# Substitutions in a minibinder against Treponema Cmr5

The target is Cmr5 from Treponema, a protein associated with the type III-B CRISPR RAMP module; the sequence may cover just one domain. The binder is an 82-residue helical miniprotein.

Target sequence: MAIQTKQQKRAEFALKSLDKYKDSGVPSTYATFIVGMPNMILSNGLGQSLAFLKAKSSKKEREFVFGILKSYLQKEFSSSFANVKDDFDFLSRINSISQSEYIKMQEEVLRMLEWLKRYARAFEGAKDSEQ

Starting binder: MSAKEQMKKAYKEFKKKVKKTHNKKEQKRLFNNFFREIHQLFMRVYEESNESDDPEFDEVVKLFVKLYRRMRRLFERKIRRN

The two are predicted to dock like this:
């Protein structure tokens, strides 16, 4: 297949983001946290959710999800994050972009997260059922 | 042919092709093609099942996870360790 759809690209990114857990399984705390992320973003907005994840990044699942979301946004909106120096700069860029670009970023993250939660559950369930 | 049967057939053919070639670039291409084939089947089944308690869906999910793990372990052995 020469061309991937947008959904195929989202799903592939989501699955690869969980690759470190392909054998051990996604920890239940991580899977539960990931499943709740779309609602957090819908309730608080993308920028506040990312800032919360960064502020709480001493918790492993929050650090993990922050890294996934940052990598995805930098990949899909690379021009908006050109020459980003660190996480503070990354968060500042999200707060300074146009509203139309912010809405596009939030929608794209939500669409990718649907696949991420599906895979987090699938690899957790497979780990739970392994004998 | 069901998605489950298609995944099993794809895995069998993938294994044959990987065993026949020792070129790492060609092996990498075969891994990518196999991944995308079973991943598209998984996505299609997920979209069709949509919140269903369908036992066939559960079996396809388990098979996909199993085949993905097997593929990743083989990739690490053939490509990353050499």
């Amino acid at each position: 297949m020469a061309i991937q759809t947008k959904q195929q690209k989202r799903a592939e990114f989501a699955l690869k983001s969980l690759d470190k857990y392909k054998d051990s399984g996604v920890p239940s705390t991580y899977a539960t946290f990931i499943v709740g992320m779309p609602n957090m973003i819908l309730s608080n907005g993308l920028g506040q959710s990312l800032a919360f994840l960064k502020a709480k990044s001493s918790k492993k699942e929050r650090e993990f999800v922050f890294g996934i979301l940052k990598s995805y946004l930098q990949k899909e909106f690379s021009s908006s994050f050109a020459n980003v120096k660190d996480d503070f700069d990354f968060l500042s860029r999200i707060n300074s972009i146009s509203q139309s670009e912010y809405i596009k970023m939030q929608e794209e993250v939500l669409r990718m997260l649907e696949w991420l939660k599906r895979y987090a559950r699938a690899f957790e369930g497979a780990k739970d059922s392994e004998q | 042919m069901s998605a489950k049967e298609q995944m099993k057939k794809a895995y069998k053919e993938f294994k044959k092709k990987v065993k026949k070639t020792h070129n790492k670039k060609e092996q990498k291409r075969l891994f990518n093609n196999f991944f995308r084939e079973i991943h598209q089947l998984f996505m299609r089944v997920y979209e069709e099942s949509n919140e269903s308690d369908d036992p066939e869906f559960d079996e396809v999910v388990k098979l996909f996870v199993k085949l993905y793990r097997r593929m990743r372990r083989l990739f690490e052995r053939k490509i990353r360790r050499n």

The site comprises a target helix running through Q7, Q8, A11, E12, L15 and D19, the following loop with K22 and D23, and another helix bearing W115, R118, Y119, A122 and F123. The binder meets it with its second and third helices. All structures and binding effects here are computed, not measured.

Each mutant is made from the running best, initially the starting binder, and compared with it.

## F to L at position 42

Judged against the starting binder, F to L at position 42 confers greatly improved predicted binding. Both side chains lie against target Y119 from helix 2. Nearby, binder Y46 gains a hydrogen bond to target Q7, while binder H39 loses one to Y119. The smaller leucine may let the helix settle better, though the contacts hardly explain so large a gain. This mutant becomes the running best.

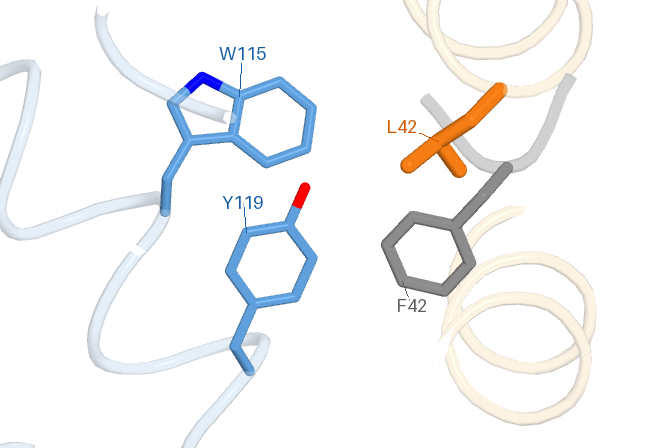
F to L at position 42 beside target W115 and Y119, with the old side chain gray, the new one orange and target residues blue. Only one of the repeated predictions is pictured each time, with dashes for its possible hydrogen bonds; the text counts only contacts that most of the models share.

## R to H at position 72

After R to H at position 72, predicted affinity holds. On helix 3, histidine keeps arginine's contact with target K22 but gives up its salt bridge to D19, suggesting that the bridge adds little overall. Arginine stays.

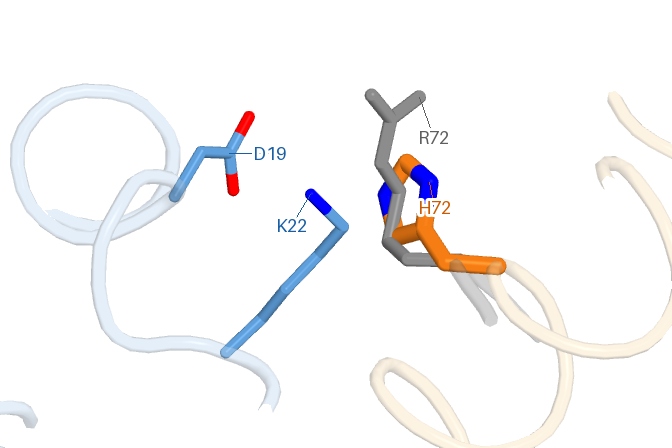
R to H at position 72, with target D19 and K22.

## S to D at position 52

The mutant with S to D at position 52 shows essentially unchanged modelled binding. This loop serine only grazes target R118. Aspartate could in principle pair with that arginine, but forms no lasting contact and is not kept.

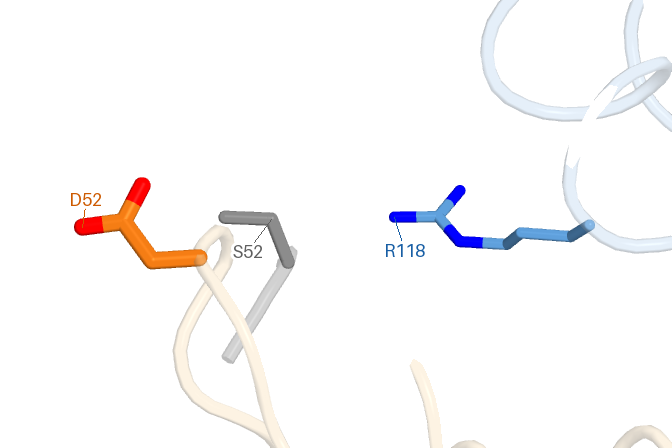
S to D at position 52, with target R118.

## R to F at position 72

With R to F at position 72, predicted binding is about the same as for the running best. Like histidine, phenylalanine rests against target K22 and loses the D19 salt bridge. Neither ring displaces arginine.

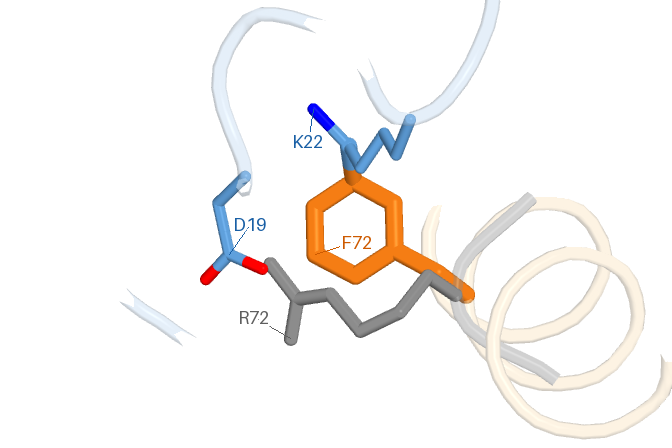
R to F at position 72, with target D19 and K22.

## E to D at position 51

With E to D at position 51, binding is expected to stay level. The loop glutamate brushes target Q7 and R118, and the shorter aspartate has no stable contact. Little seems to depend on that touch, and glutamate remains.

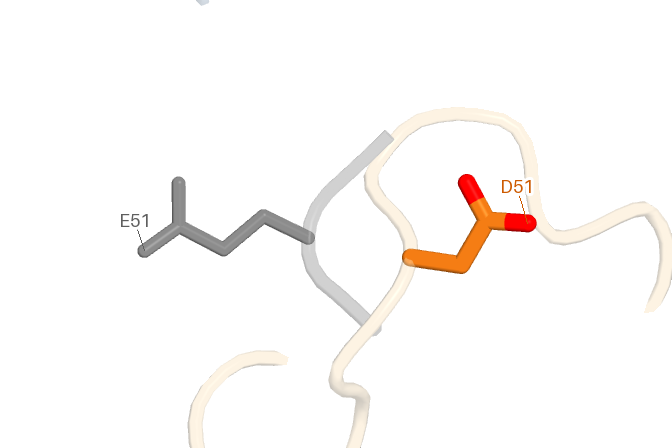
E to D at position 51, with the old binder laid onto the new pose and no target residue near enough to draw.

## K to Y at position 62

The binder is changed by K to Y at position 62, with no net effect on predicted binding. On helix 3, tyrosine turns lysine's glancing contact with target A122 into real packing. The added contact is not enough to carry it forward.

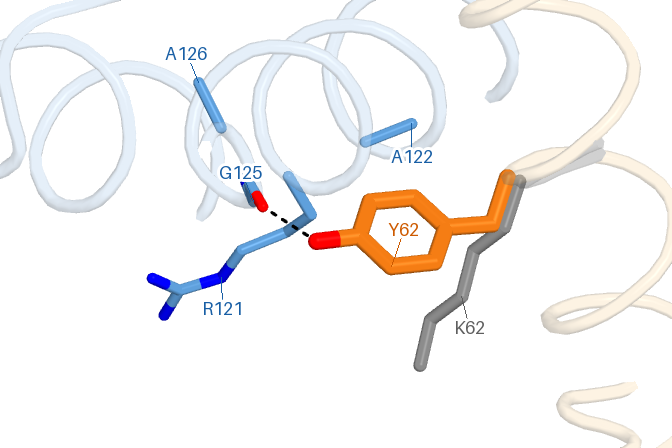
K to Y at position 62, with target R121, A122, G125 and A126.

## E to K at position 51

Against the running best, E to K at position 51 confers no appreciable change in computed binding. The new residue hydrogen-bonds to target R118 through its backbone, which needs no particular side chain. This loop position appears indifferent to charge, and the substitution is dropped.

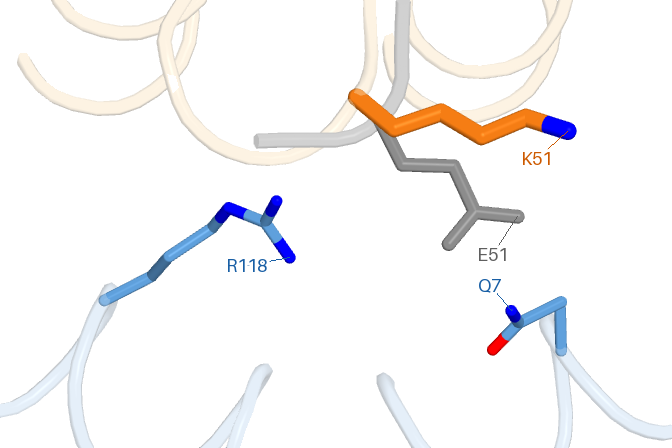
E to K at position 51, with target Q7 and R118.

## K to L at position 15

Following K to L at position 15, predicted affinity holds. Neither side chain engages the target consistently from helix 1, so the added hydrophobicity has no evident partner. Lysine stays.

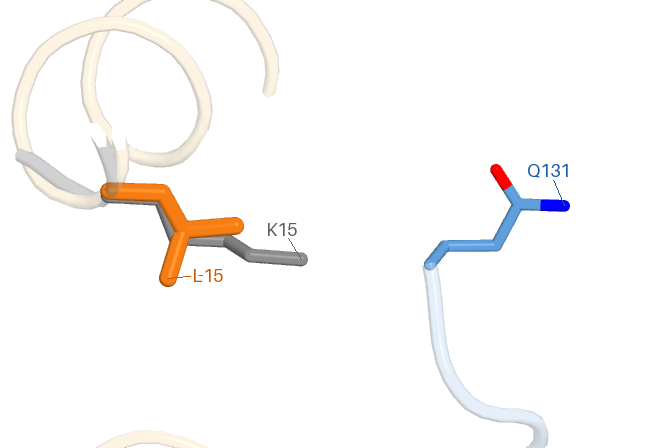
K to L at binder position 15, with target Q131.

## M to V at position 43

The mutant with M to V at position 43 shows improved predicted binding. Methionine on helix 2 contacts target Q8, A11 and W115; valine keeps Q8 and W115 and trades A11 for Q7. Binder H39 now reaches A11 and binder L42 reaches W115, although binder Y46 loses its hydrogen bond to Q7. A compact, branched side chain plausibly lets its neighbours fit more closely. This mutant becomes the running best.

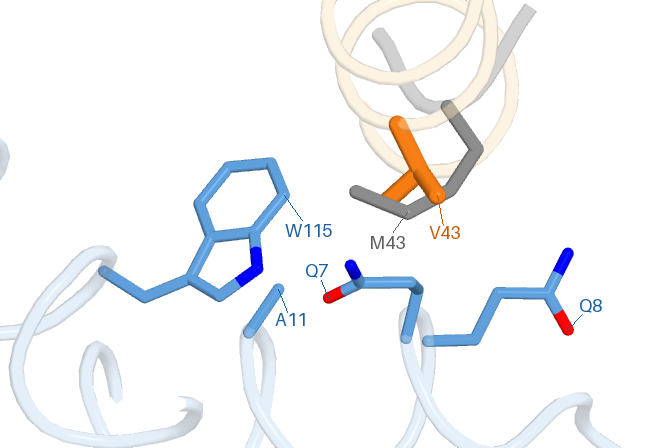
M to V at position 43, with target Q7, Q8, A11 and W115.

## Y to R at position 68

With Y to R at position 68, predicted binding is far weaker than for the running best. From helix 3, tyrosine lies against target L15 and F123 while hydrogen-bonding to D19. Arginine forms a salt bridge with D19 and keeps F123, but loses L15, and binder R69 loses its hydrogen bonds to the backbone of target K22 and D23. A charge pair apparently cannot replace a ring that covers this hydrophobic patch. Tyrosine stays.

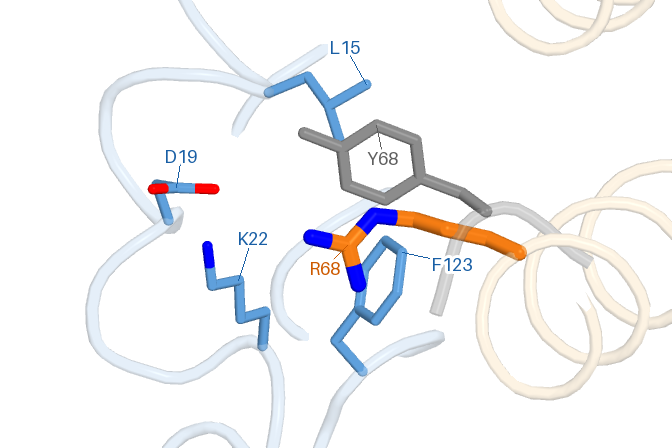
Y to R at position 68, with target L15, D19, K22 and F123.

## R to M at position 70

With R to M at position 70, binding is expected to match the running best. Arginine on helix 3 forms a salt bridge with target D128, outside the main site, whereas methionine finds no regular partner. The bridge seems dispensable, but the substitution offers no gain and is dropped.

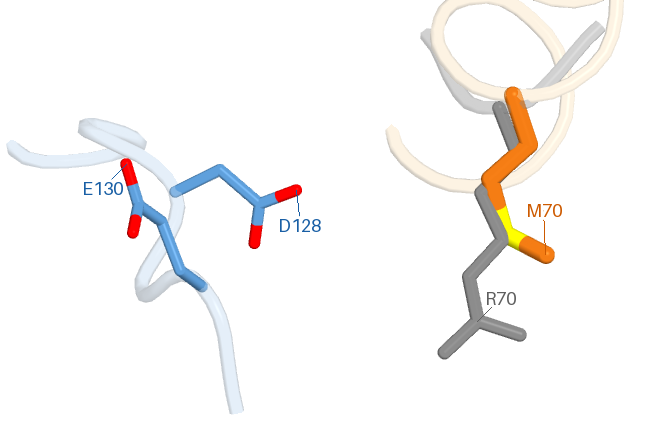
R to M at position 70, with target D128 and E130.

## R to L at position 72

The binder is changed by R to L at position 72, and predicted binding is enhanced. Arginine pairs with target D19 but also holds its positive charge near K22. Leucine packs against both, while binder R73 gains a hydrogen bond to the K22 backbone and binder D58 a salt bridge to target R118.

Relief of repulsion is unlikely to be the whole reason, since histidine and phenylalanine bring no gain. Leucine's shape may matter, as only it of those three touches D19, though the rings were tested before V43 was present. This mutant becomes the running best.

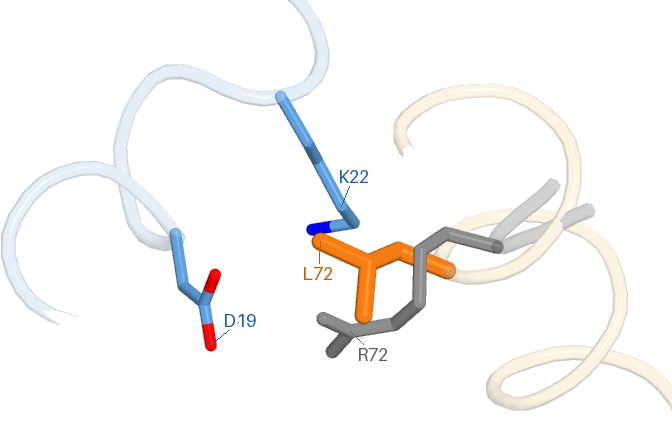
R to L at position 72, with target D19 and K22.

## Y to Q at position 46

Judged against the running best, Y to Q at position 46 leaves predicted binding much the same. Tyrosine on helix 2 leans on target Q7 and W115. Glutamine keeps W115 and hydrogen-bonds to Q7, apparently an even exchange. Tyrosine remains.

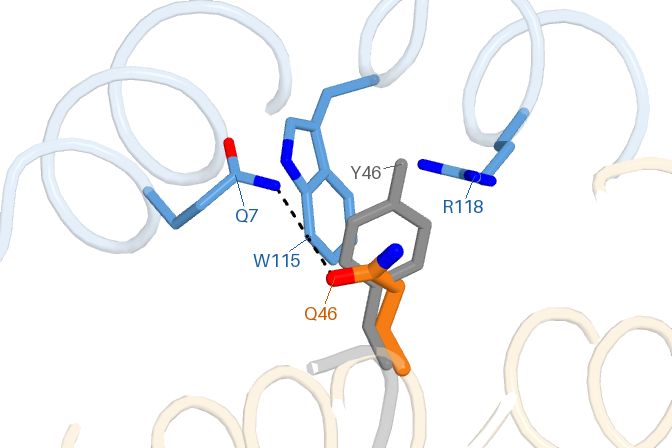
Y to Q at position 46, with target Q7, W115 and R118.

## K to R at position 28

After K to R at position 28, computed affinity holds. This helix 2 substitution preserves the charge, and neither residue has a persistent target contact. It is not kept.

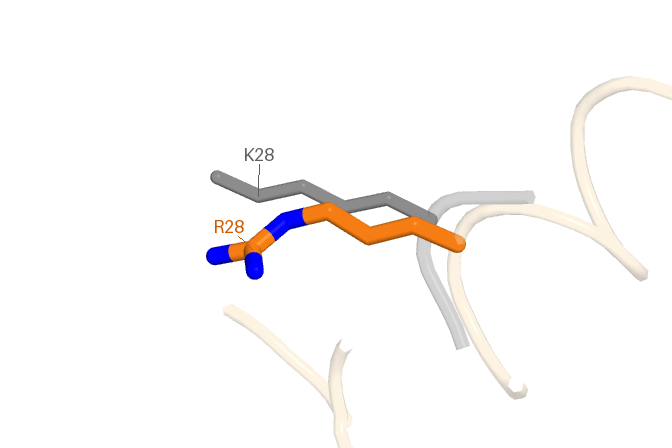
K to R at position 28, with no target residue near enough to draw.

## V to I at position 43

The mutant with V to I at position 43 shows about the same predicted binding. Isoleucine keeps target Q8 and W115 but loses Q7, and the salt bridge from binder D58 to target R118 disappears. Both branched side chains seem to suit this spot, and valine stays.

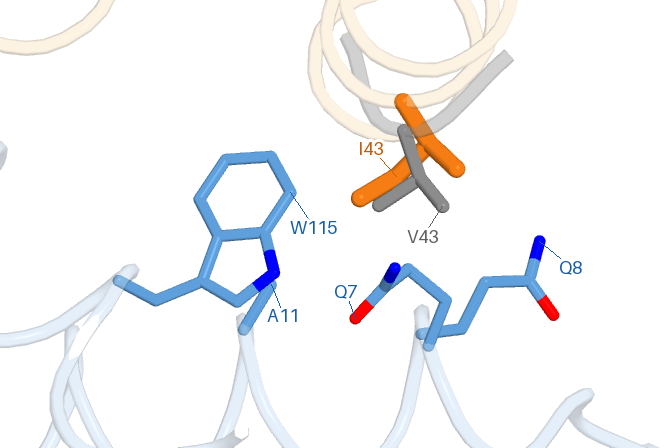
V to I at position 43, with target Q7, Q8, A11 and W115.

## Q to Y at position 40

With Q to Y at position 40, modelled binding is on a par with the running best. Either residue merely skims target Q8 from helix 2. In the binder's loop, E51 gains a hydrogen bond to target Q7 and D53 a salt bridge to R118, without evident benefit. Glutamine remains.

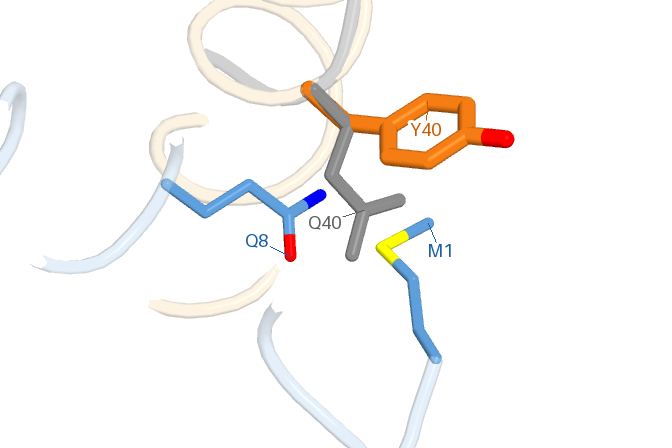
Q to Y at position 40, with target M1 and Q8.

## V to F at position 65

With V to F at position 65, binding is expected to fall sharply. Valine on helix 3 sits against target A122 and F123. The mutant cannot be placed reliably on the target, so its contacts are uncertain, but the ring is probably too bulky for this space. Valine stays.

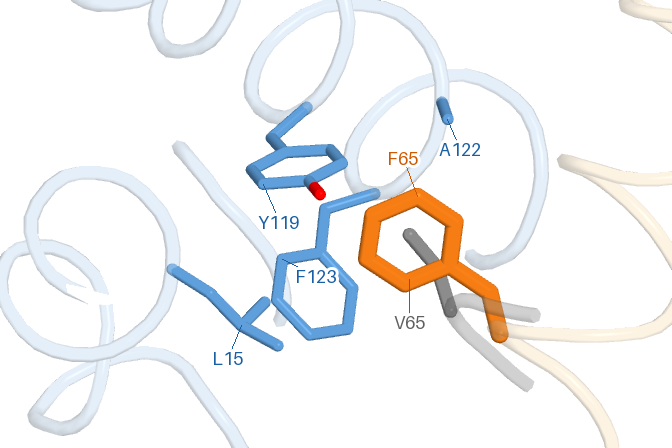
V to F at position 65, with target L15, Y119, A122 and F123.

## H to M at position 39

The binder is changed by H to M at position 39, with no net effect on predicted binding. Histidine on helix 2 contacts target Q8, A11 and E12. Methionine keeps the latter two, suggesting that packing here does not require a ring. The substitution is not kept.

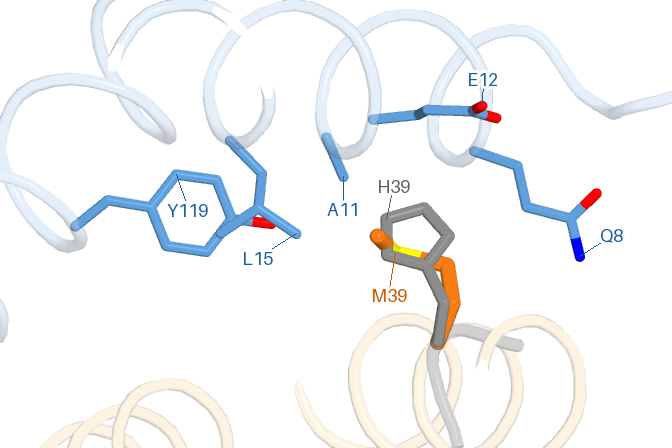
H to M at position 39, with target Q8, A11, E12, L15 and Y119.

## What this target wants from a binder

The best design overall carries F to L at position 42, M to V at position 43 and R to L at position 72. It is predicted to bind far better than the start, with a confidently modelled interface.

Final binder: MSAKEQMKKAYKEFKKKVKKTHNKKEQKRLFNNFFREIHQLLVRVYEESNESDDPEFDEVVKLFVKLYRRMLRLFERKIRRN

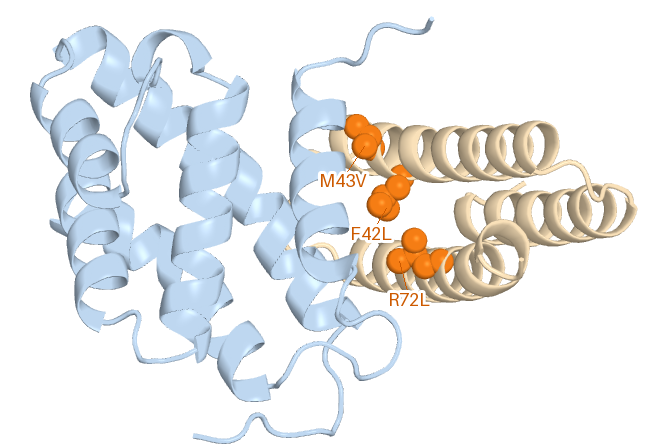
The final complex, with the target pale blue, the binder pale orange and side chains that differ from the start as orange spheres.

On helix 2, the predictions favor modestly sized aliphatic side chains: leucine at 42 against target W115 and Y119, and valine or isoleucine at 43 against Q8 and W115. Positions 39 and 46 also contact the target but tolerate methionine and glutamine, respectively.

On helix 3, they favor a small hydrophobic residue at 65 against target A122 and F123, tyrosine at 68 spanning L15, F123 and D19, and leucine at 72 against D19 and K22. Binder F35 and F64 cover target L15, while binder R69, R73 and E76 make polar contacts with the K22–D23 loop, though none of these is tested by substitution.

The predictions argue against a bulky ring at 65 and against trading the ring at 68 for a charge. The loop and peripheral substitutions tried change little, and a new salt bridge alone is a poor guide. Predicted binding appears to depend most on side chains that fit the target's surface closely.